# An antibody Fv against a bacterial gluconolactonase

## The covered surface

The surface covered by this antibody Fv was a stretch of β-strands and neighbouring loops on a bacterial gluconolactonase. It offered hydrophobic side chains and accessible backbone, bordered by charged residues.

Target sequence: MVNGRDFAKLEFGVPDGLRVDAKGHVWCSGGEAVHVFHPDGTLLGRIRVPEEVANLCFGGPRGNRLFIAATTSVYAIYVNAKAPS

Starting design: VH: EVQLVESGGGLVQPGGSLRLSCAASGYSISDNFVHWVRQAPGKGLEWVGMIIPSTGRPRFNPNFKDRFTISADTSKNTAYLQMNSLRAEDTAVYYCATIGGGIYSLAYWGQGTLVTVSS VL: DIQMTQSPSSLSASVGDRVTITCKSSQSLLYGDYIEFHTAWYQQKPGKAPKLLIYWADSLLSGVPSRFSGSGSGTDFTLTISSLQPEDFATYYCQQQRDNLYTFGQGTKVEIK

All structures and effects on binding were computed, and none was measured. Residues are numbered sequentially along each chain, and those of the binder are marked VH or VL. Each mutant was built from, and compared with, the best design so far, called the reference.

In the starting model, CDR-L1 lay along target G45 to R48, and VL E36 and VL D58 formed salt bridges to the arginines there. VH F33 and VH I52 rested on the loop around target T42, while CDR-H3 reached target K9 and E11.

## CDR-L1 and the target strands

The first mutant combined VH S30W with VL Y34V, and the predicted outcome was a steep decline in binding. VL Y34 had rested on target I47 and I77, whereas VH S30 had only grazed target R5. The mutant could not be placed reliably, so its contacts offered no explanation. Valine may have been too short, or tryptophan too bulky.

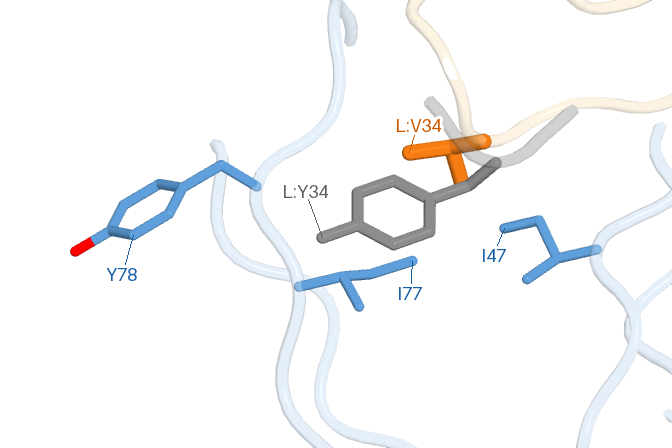
VL Y34V near target I47, I77 and Y78, with the old side chain in gray, the new one in orange and target residues in blue. Only one of the repeated predictions is pictured each time, with dashes for its possible hydrogen bonds; the text counts only contacts that most of the models share.

VL I35F, when placed in the reference, shifted predicted binding favorably. The isoleucine had touched target W27, G45 and I47, and the phenylalanine lay across target V36, L44, G45 and R46. Glycine leaves the backbone of a strand uncovered, and a flat ring probably suited that shallow surface better than a branched chain. This mutant became the reference.

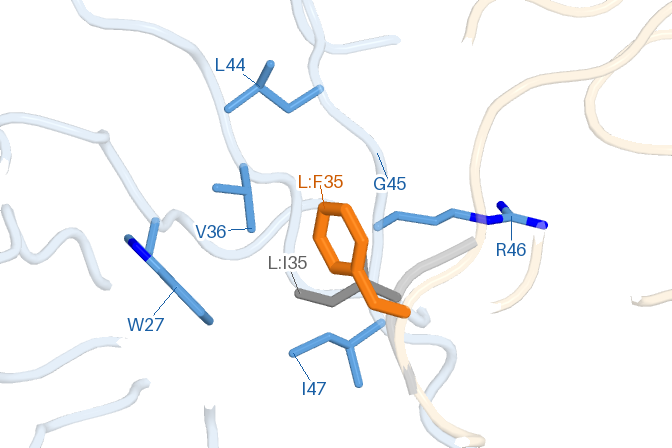
VL I35F among target W27, V36 and L44 to I47.

The mutant with VL Y34M and VL N100Y was modelled as the weaker binder. Methionine preserved the packing against target I47 and I77, but lost target V79 and a hydrogen bond to the backbone of target N80. VL Y100 reached target H38 and L44 while giving up a hydrogen bond to target T42. The added packing may not have repaid the lost polar contacts, and neither mutation was kept.

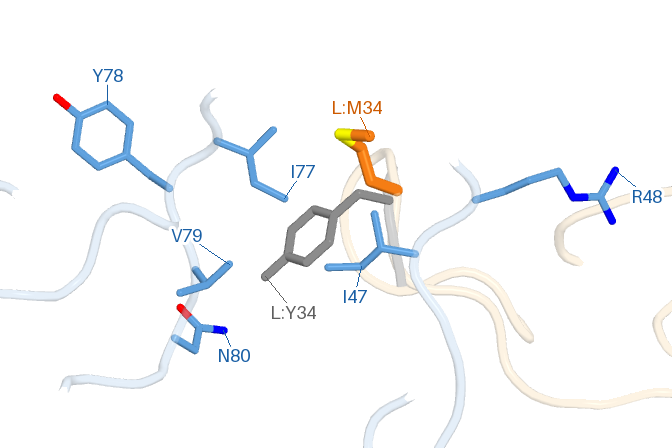
VL Y34M beside target I47, I77, V79 and N80.

Carrying VL L29S and VL Y31F, the modelled complex appeared more stable than the reference. VL Y31 had engaged only target N80. The phenylalanine settled against target H25, W27, V36, L44 and A81, and its backbone hydrogen-bonded with that of target N80. Removing the hydroxyl plausibly let the ring enter a largely apolar pocket. VL S29 merely brushed target N80, but it could have helped by reshaping the loop. Both mutations were carried forward.

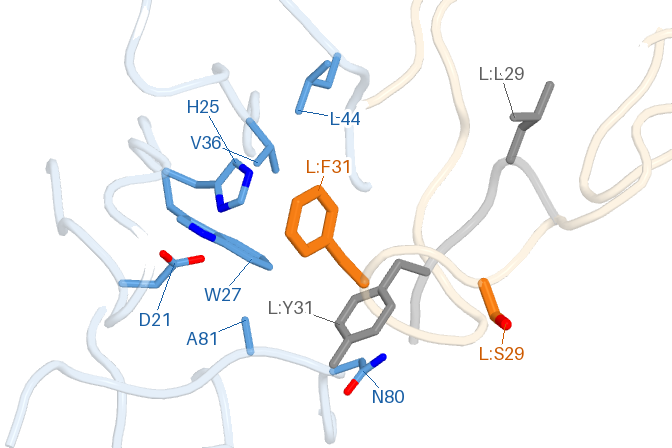
VL Y31F and VL L29S near target H25, W27, V36, L44 and N80, with the old binder superposed on the new pose.

## The VH rim and the region around target N80

Together, VH D31S and VH S54R seemed neutral for predicted binding. VH S54 had made a backbone hydrogen bond to target R5. The arginine instead stretched over target V2, F7 and D40 and bonded to the backbone of target P39, while VH S31 skimmed target L10. VH Y104 lost its hydrogen bond to target K9, so gains and losses may have cancelled. The reference stood.

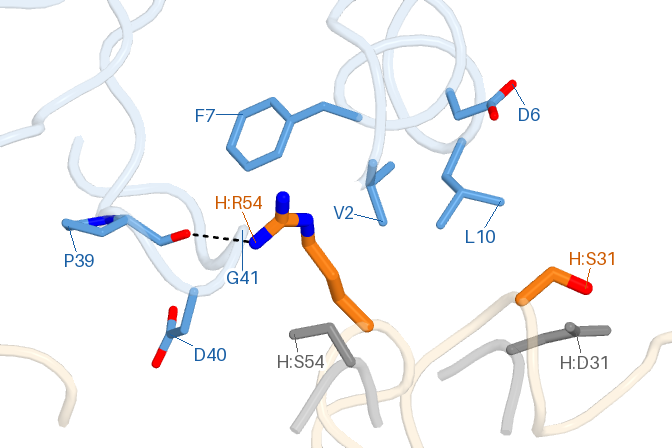
VH S54R and VH D31S with target V2, F7, L10, P39 and D40.

The mutation VL F31Q was made alone, and the computed result was a decline in binding. Glutamine gave up the whole pocket around target W27 and V36 and kept only a marginal contact with target N80. A flexible amide was presumably a poor substitute for a hydrophobic ring there, and it was discarded.

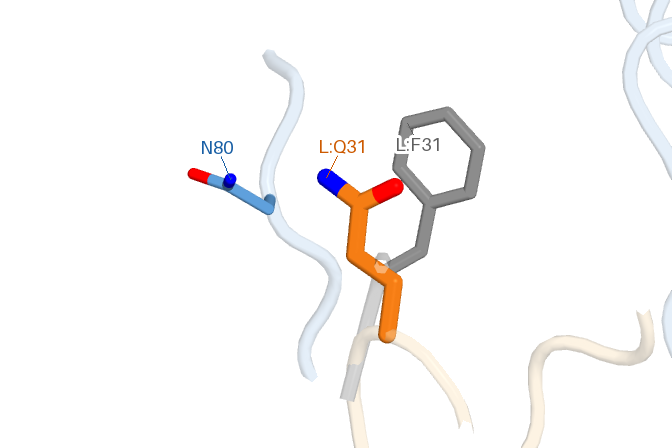
VL F31Q near target N80, with the old binder superposed on the new pose.

VH D31S, placed by itself in the reference, left predicted binding about where it was. The aspartate had lacked a consistent partner, and the serine residue made a backbone hydrogen bond to target K9. An exposed hydrogen bond often just replaces one to water, which may explain why nothing was gained. The mutation was not kept.

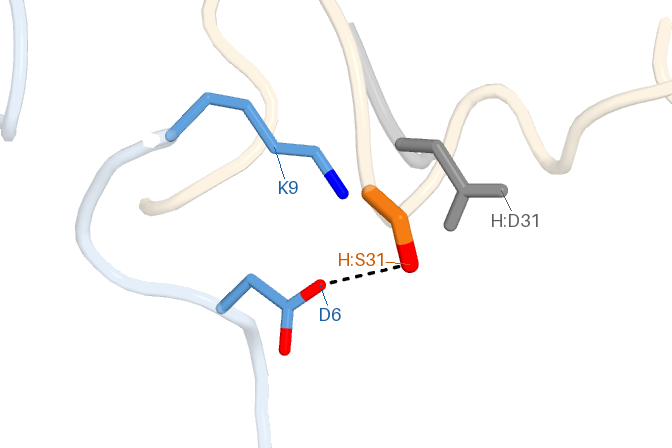
VH D31S beside target D6 and K9.

The VH S54N mutant was predicted to bind about as strongly as the reference. Asparagine exchanged the backbone hydrogen bond to target R5 for packing against that residue and a bond to the backbone of target D6. This rim position seemed to accept different polar side chains without rewarding them, and serine stayed.

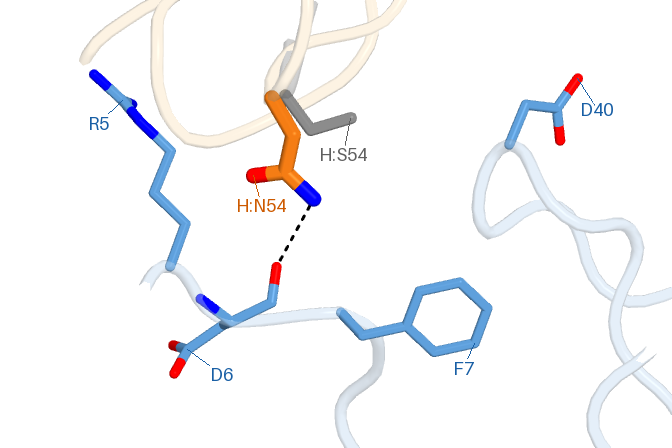
VH S54N with target R5, D6, F7 and D40.

With VL L30P and VL F37V, the computed complex appeared more stable than the reference. Direct contacts did not explain this, since VL position 30 kept its backbone hydrogen bond to target N80 and VL position 37 still only grazed target L44 and G45. Nearby, VL F35 gained contact with target I47. Proline may have stiffened the loop, or the smaller valine may have let it settle. The pair entered the reference.

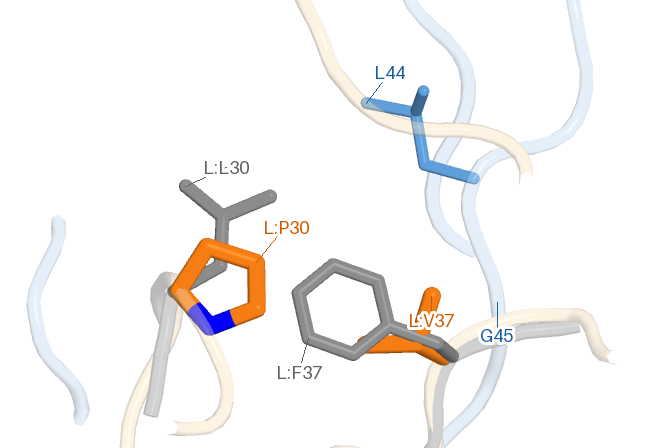
VL F37V and VL L30P, shown with target L44 and G45.

Pairing VH S54Y with VL F31M seemed to hurt predicted binding severely. The tyrosine packed against target R5 and D40 and bonded to the backbone of target P39, where serine had made little contact. Methionine held target H25, W27 and N80 but lost V36 and L44. Given the earlier tolerance at VH position 54, incomplete filling of the pocket was the likelier cause, though neither mutation was tested alone. Both were dropped.

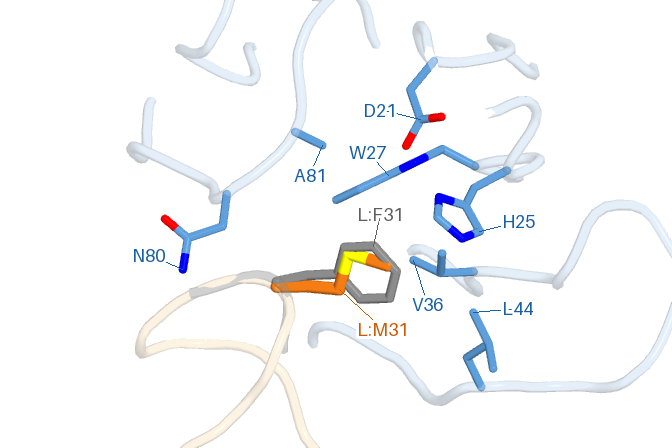
VL F31M among target H25, W27, V36, L44 and N80.

## CDR-H3 and the middle of CDR-L1

The mutation VH G102S was introduced, and the predicted outcome was essentially no change in binding. Glycine had made a backbone hydrogen bond to target E11, and serine packed against that residue instead. One modest contact apparently substituted for another, and the glycine was retained.

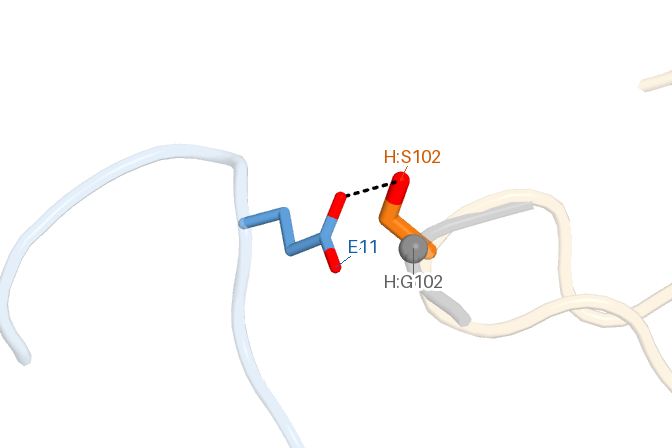
VH G102S beside target E11.

VH G101L and VL F35L, when placed in the reference, shifted modelled binding sharply for the worse. VH L101 lost the glycine's faint contact with target E11. VL L35 still reached target V36, G45 and I47, but no longer L44 or R46, and VH Y104 parted from target F12. Leucine probably covered the strand less well than a ring, although replacing a glycine could also have strained CDR-H3. Neither was adopted.

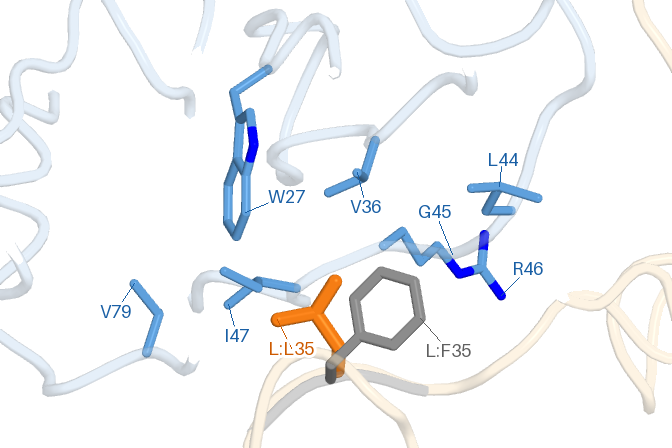
VL F35L with target V36 and L44 to I47.

The single mutant VL F35H was predicted to be much the weaker binder. Phenylalanine had spanned target V36 and L44 to I47, whereas the histidine mutant had no dependable placement. Its contacts were therefore unknown, but the result suggested that a smaller, polar ring could not serve on this hydrophobic patch. Phenylalanine remained.

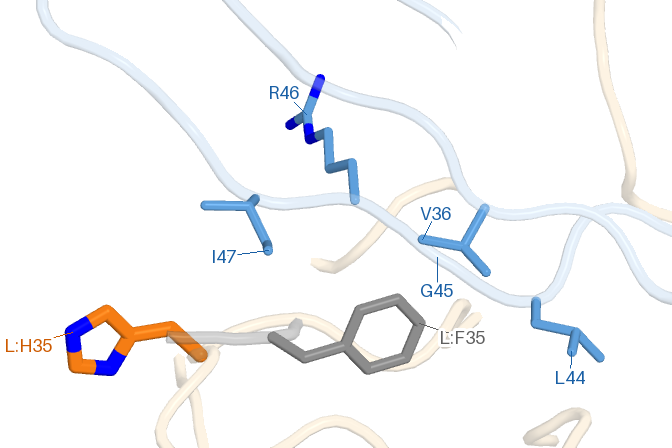
VL F35H near target V36 and L44 to I47, with the mutant superposed on the earlier design's pose.

Carrying VH G102V and VL R98K, the modelled complex appeared far less stable than the reference. Valine lost the backbone hydrogen bond to target E11, and VH Y104 lost its hold on target K9 and F12. Lysine, like the arginine before it, scarcely met target L44. Because serine had been tolerated at VH position 102, the β-branched valine may have distorted CDR-H3, although a role for the lysine was not excluded. The reference was unchanged.

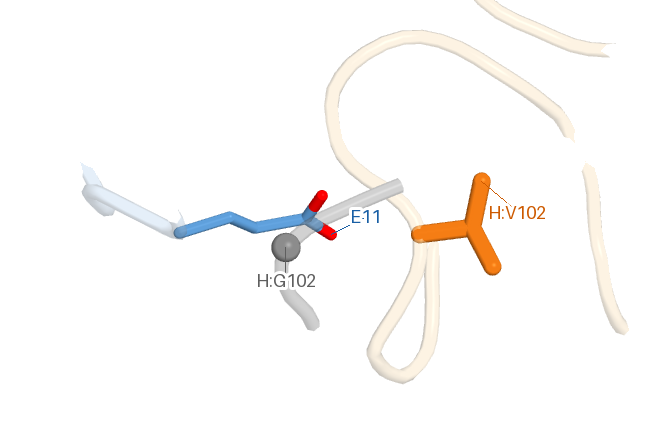
VH G102V near target E11, with the old binder superposed on the new pose.

In combination, VL F31N and VL F35L seemed very damaging to predicted binding. Asparagine kept a backbone hydrogen bond to target N80 but vacated the pocket, and leucine lost target L44 and I47. The backbone pairing of VL H38 with target L44 also disappeared. Removing both rings probably loosened the loop's seat on the strands, though their shares could not be separated. The mutant was set aside.

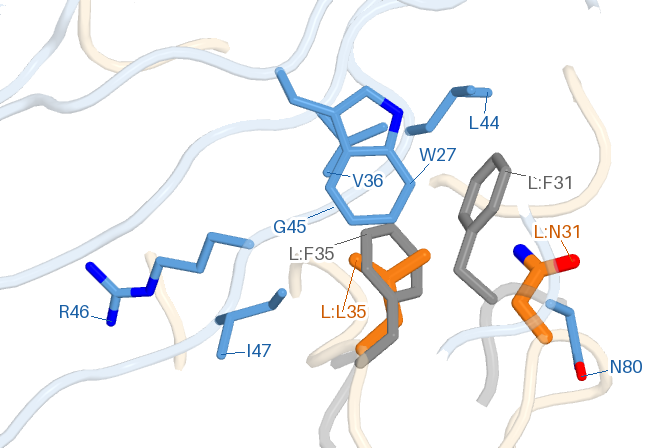
VL F35L and VL F31N with target W27, V36, L44 to I47 and N80.

## Around target I47 and R48

The mutations VL Y34I and VL D58W were made together, and the computed outcome was a decline in binding. Isoleucine touched target I47 and I77, as tyrosine had. Tryptophan packed against target R48 in place of the aspartate's salt bridge, and VH Y104 again lost target F12. The missing charge pair was a plausible cause, but the smaller side chain at VL position 34 may also have mattered. Neither mutation was kept.

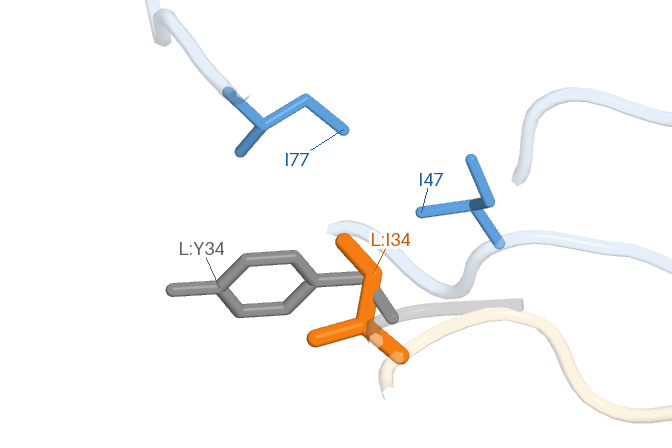
VL Y34I beside target I47 and I77.

## The interface as a whole

The best design carried VL L29S, L30P, Y31F, I35F and F37V, all in CDR-L1, with VH unchanged. It was predicted to bind far better than the starting design, and its interface was modelled with confidence.

Final design: VH: EVQLVESGGGLVQPGGSLRLSCAASGYSISDNFVHWVRQAPGKGLEWVGMIIPSTGRPRFNPNFKDRFTISADTSKNTAYLQMNSLRAEDTAVYYCATIGGGIYSLAYWGQGTLVTVSS VL: DIQMTQSPSSLSASVGDRVTITCKSSQSSPFGDYFEVHTAWYQQKPGKAPKLLIYWADSLLSGVPSRFSGSGSGTDFTLTISSLQPEDFATYYCQQQRDNLYTFGQGTKVEIK

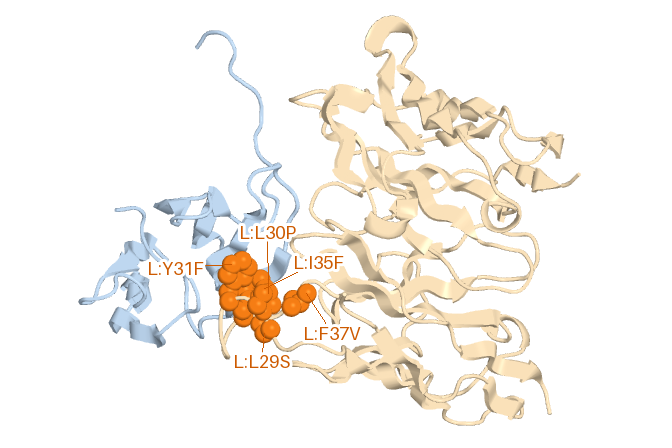
The whole final complex, with the target in pale blue, the binder in pale orange and the side chains that differ from the start as orange spheres.

Above all, the predictions favored a pair of hydrophobic rings in CDR-L1. VL F31 occupied the pocket formed by target H25, W27, V36 and L44, and VL F35 covered target V36 and the strand from L44 to I47. A polar replacement at either position was enough to weaken predicted binding, and aliphatic replacements, tested only alongside other mutations, also fared badly. VL S29, P30 and V37 were favored within their pairs, perhaps for shaping the loop.

Around these rings, the favored design paired the backbones of VL F31, E36 and H38 with those of target N80, R46 and L44, respectively. Acidic side chains at VL E36 and D58 met the target's arginines, and the aromatics VL Y34, VL W56, VH F33 and VH Y104 supplied further packing. Of these supporting side chains, only VL Y34 and D58 were varied, always in double mutants and never with a predicted gain.

In CDR-H3, the predictions favored staying small, with glycine at VH position 101 and glycine or serine at VH position 102, although larger residues were tried only in pairs. Extra rim contacts from VH positions 31 and 54 brought no computed benefit. The changes to avoid, by these predictions, were polar or smaller substitutes for either phenylalanine and, less certainly, bulk at the CDR-H3 glycines, replacement of VL Y34 or loss of the salt bridge from VL D58 to target R48.